# Tuning a nanobody against an iron-only hydrogenase system regulator

We start with a 120-residue nanobody that lays its CDR loops and part of its framework across the β-strands of a bacterial iron-only hydrogenase system regulator. All structures here are predicted, and each swap's effect comes from comparing computed interfaces rather than from measurement. Numbering is sequential along each chain.

Target: MDSRVSVISIIIKDEEAAGTVNELLHEFRQYIVGRMGIPYRERKVSIISVVLDAPGDVTSSLSGKLGMIDGVSAKTLTAKM

Starting nanobody: QVQLQESGGGLVQAGGSLRLSCAASGRTDSINVMAWFRQTPGKEREFVAAILFRSDITLYADSVKGRLTISRGNAKNTVSLQMNVLKPDDTAVYYCAAATRSGYELSTYWGQGTQVTVSS

Computed backbone of the complex, before any changes:
Amino acid sequence: MDSRVSVISIIIKDEEAAGTVNELLHEFRQYIVGRMGIPYRERKVSIISVVLDAPGDVTSSLSGKLGMIDGVSAKTLTAKM
Amino acid sequence: QVQLQESGGGLVQAGGSLRLSCAASGRTDSINVMAWFRQTPGKEREFVAAILFRSDITLYADSVKGRLTISRGNAKNTVSLQMNVLKPDDTAVYYCAAATRSGYELSTYWGQGTQVTVSS
């Protein structure tokens, strides 16, 4: 499957989930070309936008795994090249 | 080690246009992605557009596709956001972001933001 460029916007509403999110991002790190994170200690919410260059099934796997985490929401946008 | 400065914000009537600019300075050789985000009071900062520095591939949020265009600016390490057919819902503080990569080390840098206000 051809590589595509996507952004996953991740909202971590439960700080206890941040470790699990970071472990997943580390597992997929070879596909991550950029990460834009805002540490919201004041609101106890973390917002991370991750840009991937990956085959569609890899992107779907990461997005699906993120969506399974309680206290995390994720939305994926894929570039049309 | 990267500093970002946004410019070009302001007040514009609905249907109008603005062009935002973001200049990166400092240790810019590791910048992989530059992006625009926006934030309205009481809401999370949301992704607007990104450009990958090595390939010039662009990404857009669905809410802005066709109206906003990210591109490389005229100056080195500058990106622009051309904003057309502006709607009151586009009112927000617009933030420039840069993502750097050195090996697997990823860092994020943010500008101070520039206000865009679209009046009806």

CDR3 runs along target residues 29–36, while CDR2 covers a hydrophobic patch around the target's Val5. Each round modifies the template, our best design so far. All swaps are in the binder.

## Round 1: Asn32Leu

The Asn32Leu variant's predicted binding underperforms the template's. In CDR1, Asn32 hydrogen-bonds to the backbone of target Val33, which leucine's side chain cannot do. The variant has no reliable pose, so losing that bond is only a plausible cause.

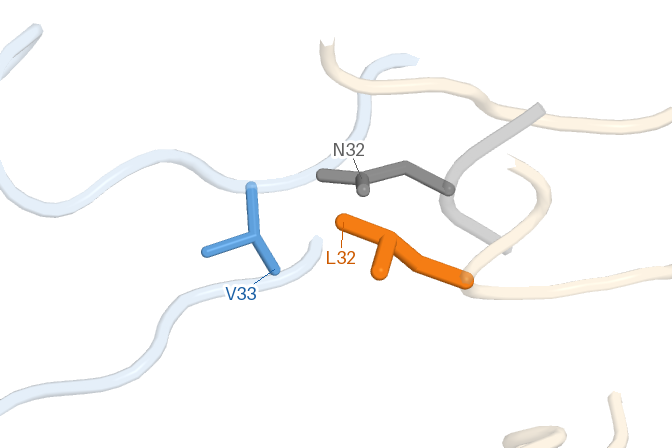
Asn32Leu beside target Val33, with the old side chain gray, the new one orange and target residues blue. Here and below, any dashes link polar atoms that lie close in one sampled model; a bond that most other predictions lack is treated as absent in the text.

## Round 2: Arg101Ala + Tyr104Gly

For Arg101Ala + Tyr104Gly, we'd expect weaker binding than the template's. Arg101 hydrogen-bonds to the backbone of target Ile32, and Tyr104 rests against the target's helical Arg29 and Gln30. Both CDR3 side chains are stripped away, and the variant's placement becomes uncertain.

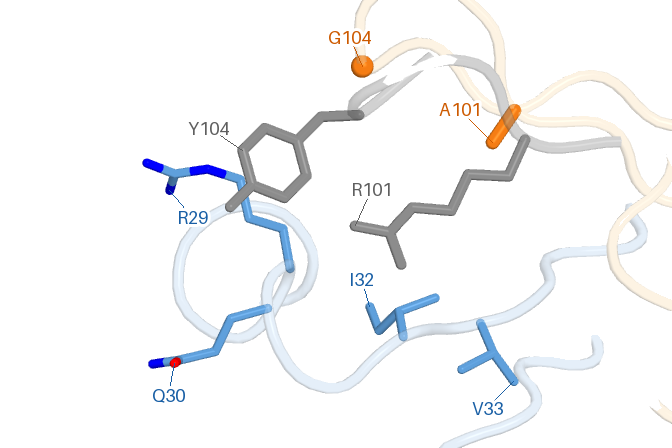
Arg101Ala + Tyr104Gly near target Arg29, Gln30, Ile32 and Val33.

## Round 3: Arg101Ala

With Arg101Ala alone, the binder may well bind less avidly, according to the prediction. Again no dependable pose emerges. Arginine matters even with Tyr104 present, probably through its hydrogen bond.

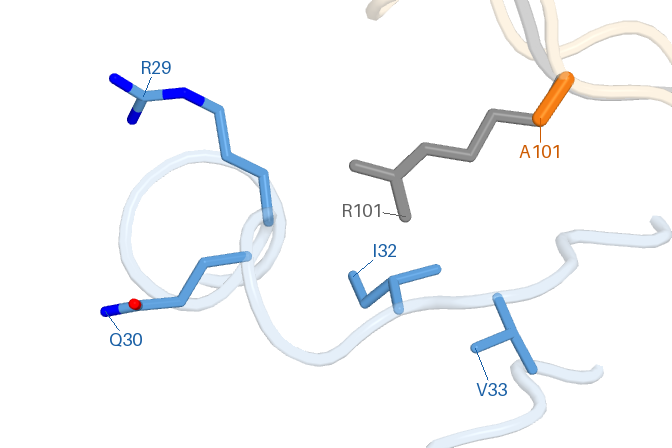
Arg101Ala near target Ile32 and Val33.

## Round 4: Ala97Tyr + Ala99Glu

This variant's modelled binding falls far below the template's. Both CDR3 alanines touch target Met36, and Ala99 also meets target Gly34. Without a trustworthy pose, we can only infer that this snug spot resists added bulk, charge or both.

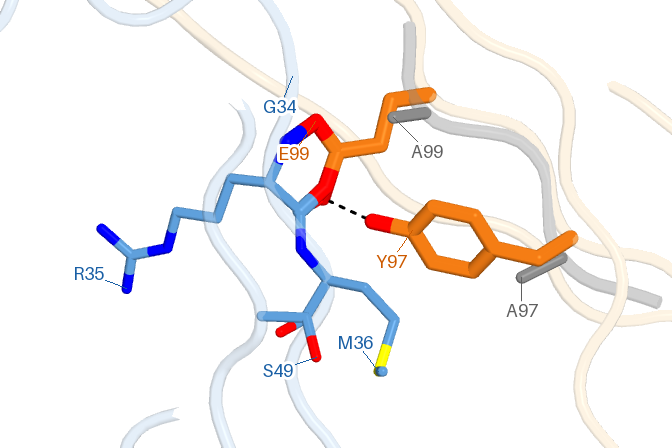
Ala97Tyr + Ala99Glu near target Gly34, Arg35, Met36 and Ser49.

## Round 5: Ala99Gly

For Ala99Gly, we'd expect weaker binding. Glycine removes the methyl group facing target Gly34 and Met36 and makes the loop more flexible. Either could matter, but the pose is too uncertain to tell.

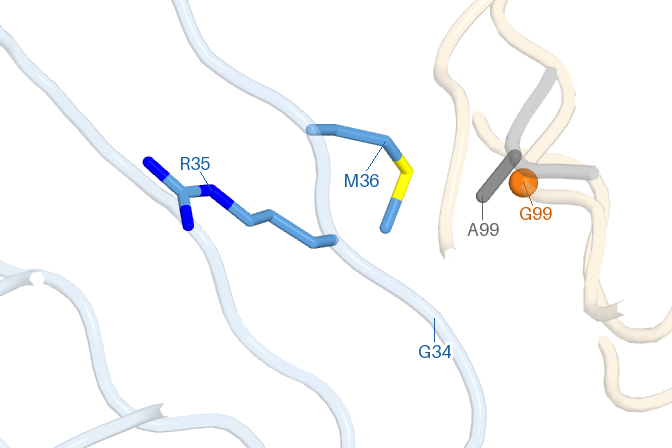
Ala99Gly beside target Gly34, Arg35 and Met36.

## Round 6: Leu59Trp

With Leu59Trp, the binder is predicted to bind less avidly. Leu59, in CDR2, sits against target Val5, Ser6 and Ala79. Tryptophan may be too large here, though no convincing pose is available to confirm it.

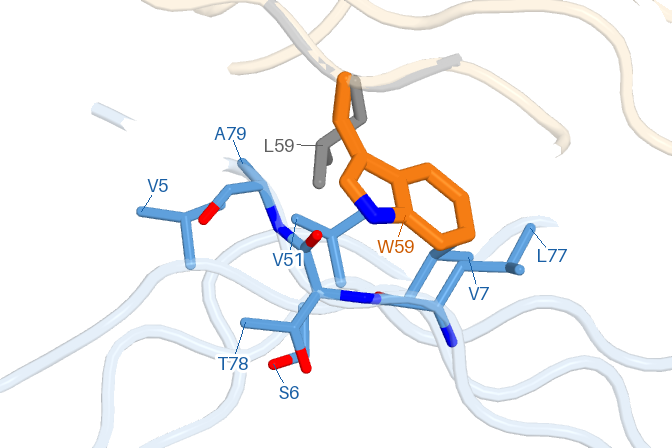
Leu59Trp, overlaid on the template's pose, near target Val5, Ser6 and Ala79.

## Round 7: Leu59Val + Leu106Ile

This variant's computed binding roughly parallels the template's. Val59 keeps target Ala79 but trades Val5 and Ser6 for Val7 and Leu77. In CDR3, Ile106 keeps target Ile32 and trades Arg35 for Gly34, while the binder's Trp110 loses target Ile38. Gains and losses may cancel, and the starting design remains the template.

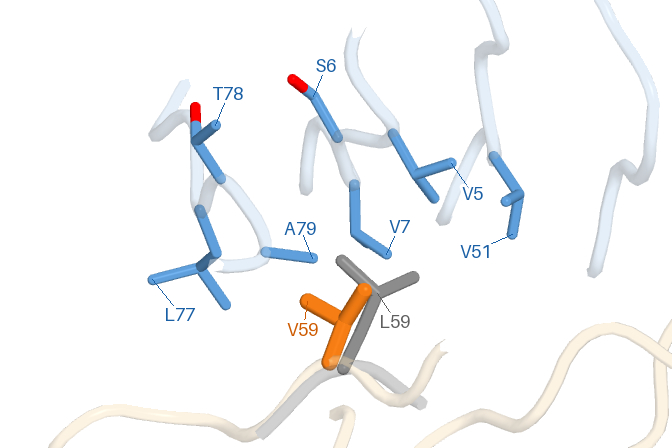
Leu59Val among target Val5, Ser6, Val7, Leu77 and Ala79.

## Round 8: Leu59Val + Thr108Ser

For Leu59Val + Thr108Ser, we'd expect much stronger binding. Val59 again meets target Val7, Leu77 and Ala79, a greasy surface suited to a compact hydrophobe. In CDR3, Ser108 keeps threonine's contact with target Met36, but its hydrogen bond moves from the backbone of target Arg35 to that of Gly37. Neither swap is tested alone, so the credit belongs to the pair, and both enter the template.

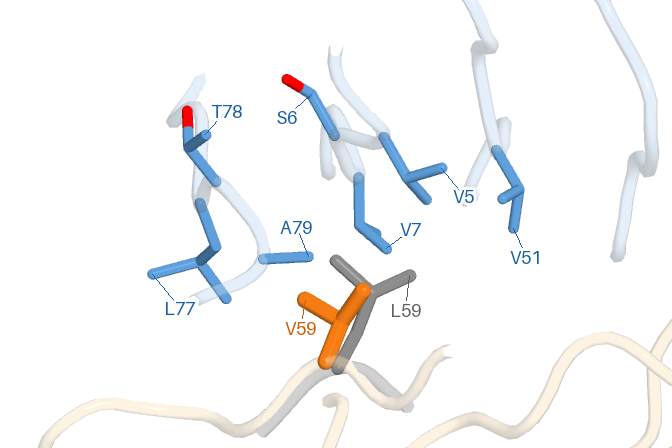
Leu59Val beside target Val7, Leu77 and Ala79.

## Round 9: Asn32Leu + Tyr104Leu

With Asn32Leu + Tyr104Leu, the model suggests less avid binding than the new template's. Leu32 touches target Val33 but lacks asparagine's hydrogen bond. Leu104 makes no lasting contact, whereas tyrosine reaches target Arg29 and Gln30. Either loss could contribute.

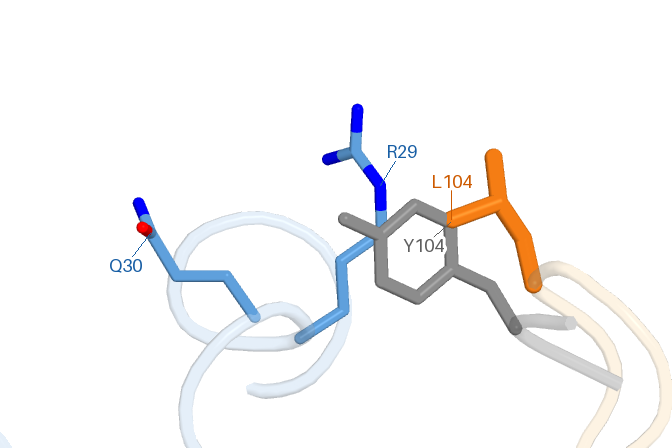
Tyr104Leu near target Arg29 and Gln30.

## Round 10: Asn32Tyr + Arg101Gly

This variant's predicted binding underperforms the template's by a wide margin. It replaces both side chains that hydrogen-bond to the backbone of target Ile32 and Val33. The pose is unresolved, which is consistent with losing two neighboring anchors.

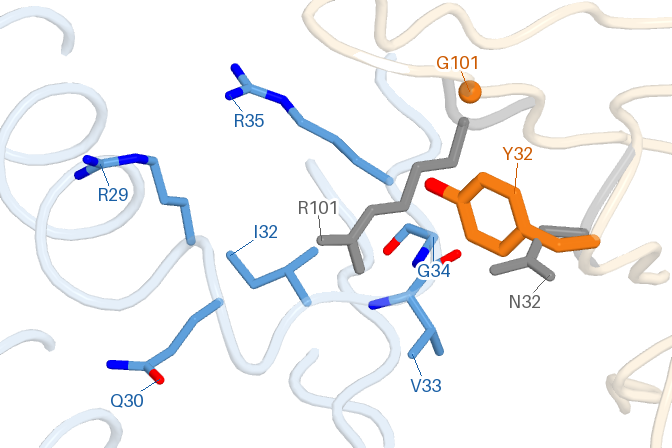
Asn32Tyr + Arg101Gly, overlaid on the template's pose, near target Ile32 and Val33.

## Round 11: Leu52Val + Ala99Leu

For Leu52Val + Ala99Leu, we'd expect weaker binding. In CDR2, Val52 preserves leucine's contact with target Val5. Leu99 touches target Gly34 and Met36, where this template's alanine touches only Gly34. The contacts don't explain the decline, though crowding is possible.

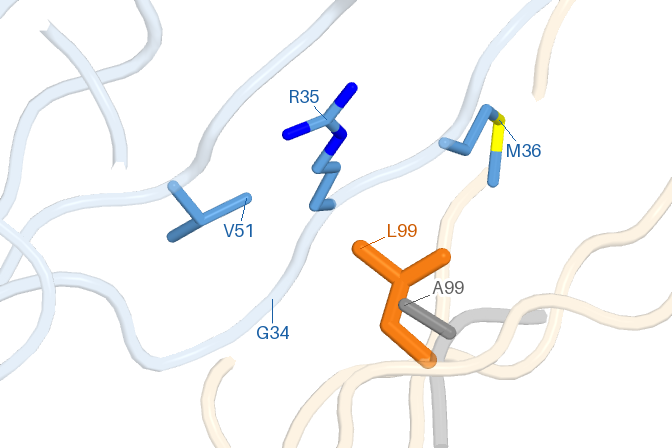
Ala99Leu near target Gly34, Met36 and Val51.

## Round 12: Leu106Ile

With Leu106Ile, the binder is expected to bind less avidly. Isoleucine retains target Ile32 and Arg35 and adds Gly34, so lost contacts are not the explanation. Its branch near the backbone may fit less comfortably, a cost that Val59 could have masked in round 7.

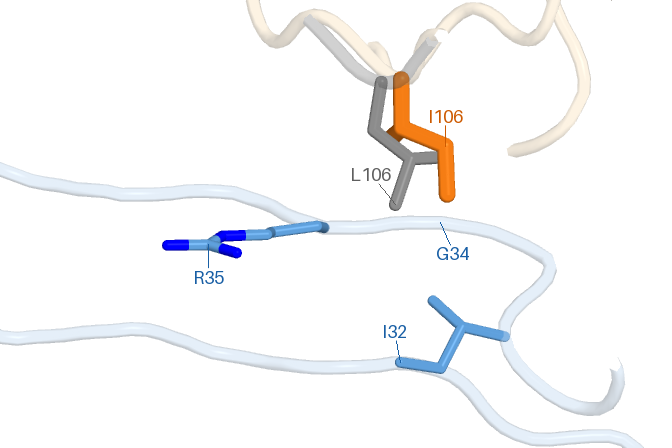
Leu106Ile beside target Ile32, Gly34 and Arg35.

## Round 13: Val59Thr + Tyr104Gln

This variant's modelled binding trails the template's. Thr59 keeps target Val7 and Ala79 but loses Leu77, and its hydroxyl probably suits that nonpolar patch poorly. Gln104 loses tyrosine's hold on target Arg29 and Gln30. We cannot separate the two effects.

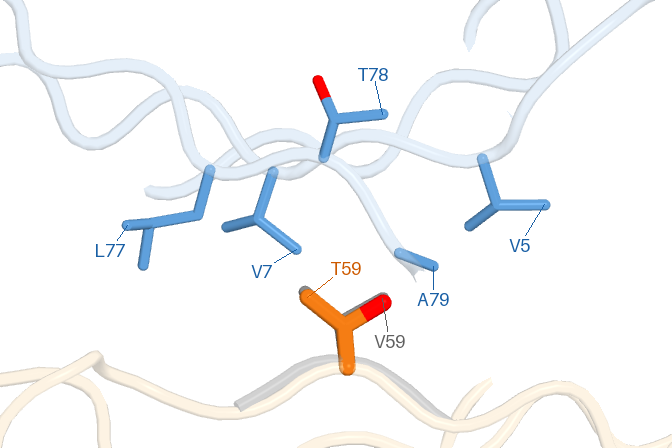
Val59Thr near target Val7, Leu77 and Ala79.

## Round 14: Ala99Val

For Ala99Val, we'd expect weaker binding. Valine adds target Met36 to the Gly34 contact, but its surroundings shift. The binder's Phe37, Glu44 and Leu106 gain target Ile38, Tyr40 and Val33, respectively, while the binder's Val33, Ala97 and Leu106 lose target Val51, Met36 and Arg35. Even a little extra bulk seems to change how the binder sits.

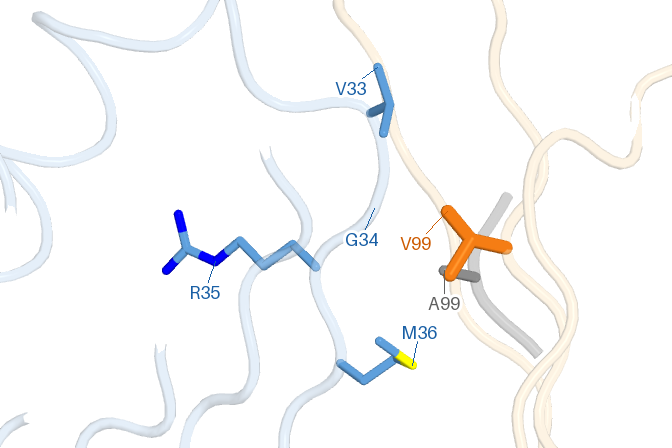
Ala99Val beside target Val33, Gly34, Arg35 and Met36.

## Round 15: Ile57Leu

With Ile57Leu, the prediction is less avid binding. In CDR2, Ile57 spans target Val5 and Met81, whereas leucine reaches only Val5. The two residues are isomers, so shape probably makes the difference.

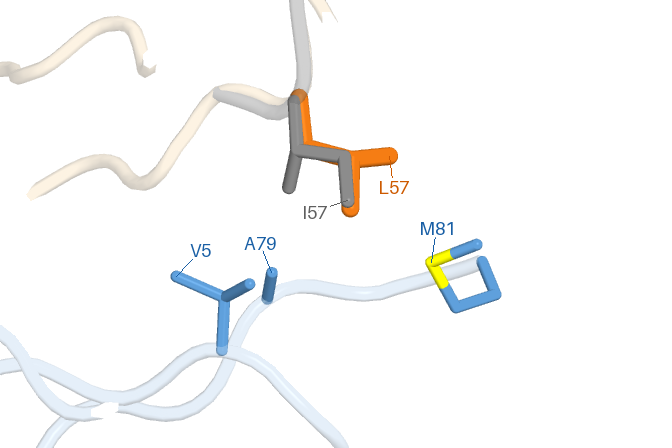
Ile57Leu near target Val5, Ala79 and Met81.

## Round 16: Ser108Asp

The Ser108Asp variant's predicted binding outperforms the template's. Aspartate keeps the target Met36 contact and the hydrogen bond to the Gly37 backbone. The binder's Ala35 gains target Met36, while its Trp110 loses a bond to Gly37. A carboxylate may accept the backbone hydrogen bond better than serine does, provided it is well placed. Asp108 joins the template.

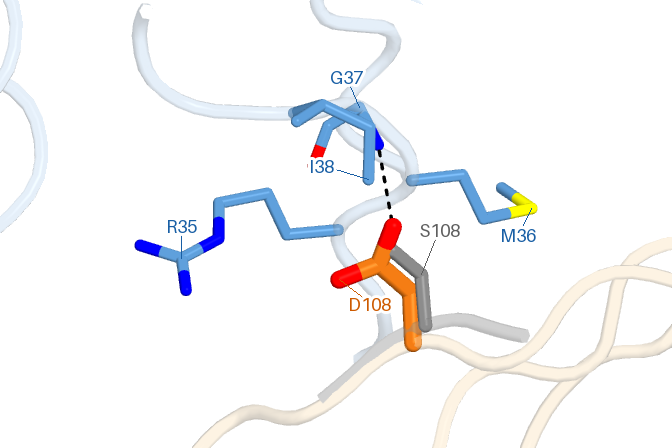
Ser108Asp beside target Arg35, Met36, Gly37 and Ile38.

## Round 17: Asp108Glu

For Asp108Glu, we'd expect weaker binding. Glutamate preserves the charge, the target Met36 contact and the Gly37 hydrogen bond, but the binder's Leu106 loses target Arg35. The extra methylene may displace the loop, suggesting that length matters here.

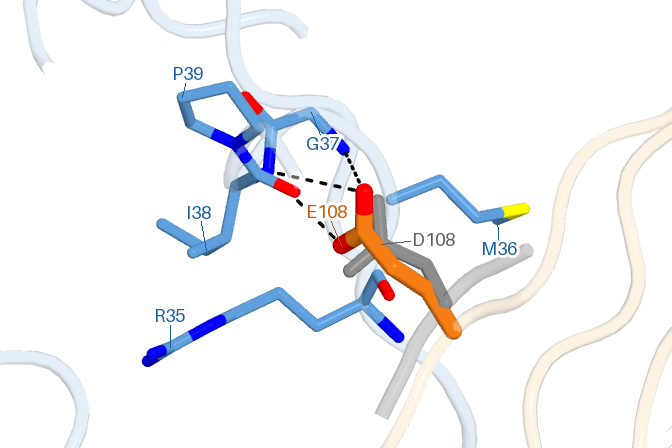
Asp108Glu near target Arg35, Met36, Gly37 and Pro39.

## The resulting design

The best design comes from round 16 and carries Leu59Val + Thr108Asp relative to the start. Its predicted binding is much stronger than the starting design's, with moderate confidence in the modelled interface.

Final nanobody: QVQLQESGGGLVQAGGSLRLSCAASGRTDSINVMAWFRQTPGKEREFVAAILFRSDITVYADSVKGRLTISRGNAKNTVSLQMNVLKPDDTAVYYCAAATRSGYELSDYWGQGTQVTVSS

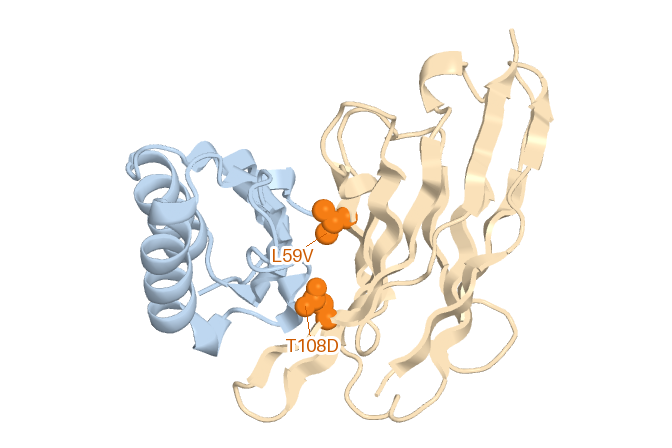
The final complex, with the target pale blue, the binder pale orange and the changed side chains as orange spheres.

## What this target wants

The predictions favor polar side chains that hydrogen-bond to the target's exposed backbone: Asn32 to target Val33, Arg101 to target Ile32, and the short Asp108 to target Gly37.

Between these anchors, they favor close hydrophobic packing. The binder's Ala35, Phe37, Ala97, Ala99 and Trp110 surround target Met36, and Leu106 lies against target Ile32 and Arg35. Alanine at 99 beats both smaller and larger replacements. On the neighboring patch, the favored design places Ile57 against target Val5 and Met81, and compact Val59 against target Val7, Leu77 and Ala79. Tyr104 reaches the target's helix, although it is never swapped alone.

The predictions argue against removing the hydrogen-bonding side chains, adding bulk at 99 or tryptophan at 59, lengthening Asp108, or treating leucine and isoleucine as interchangeable.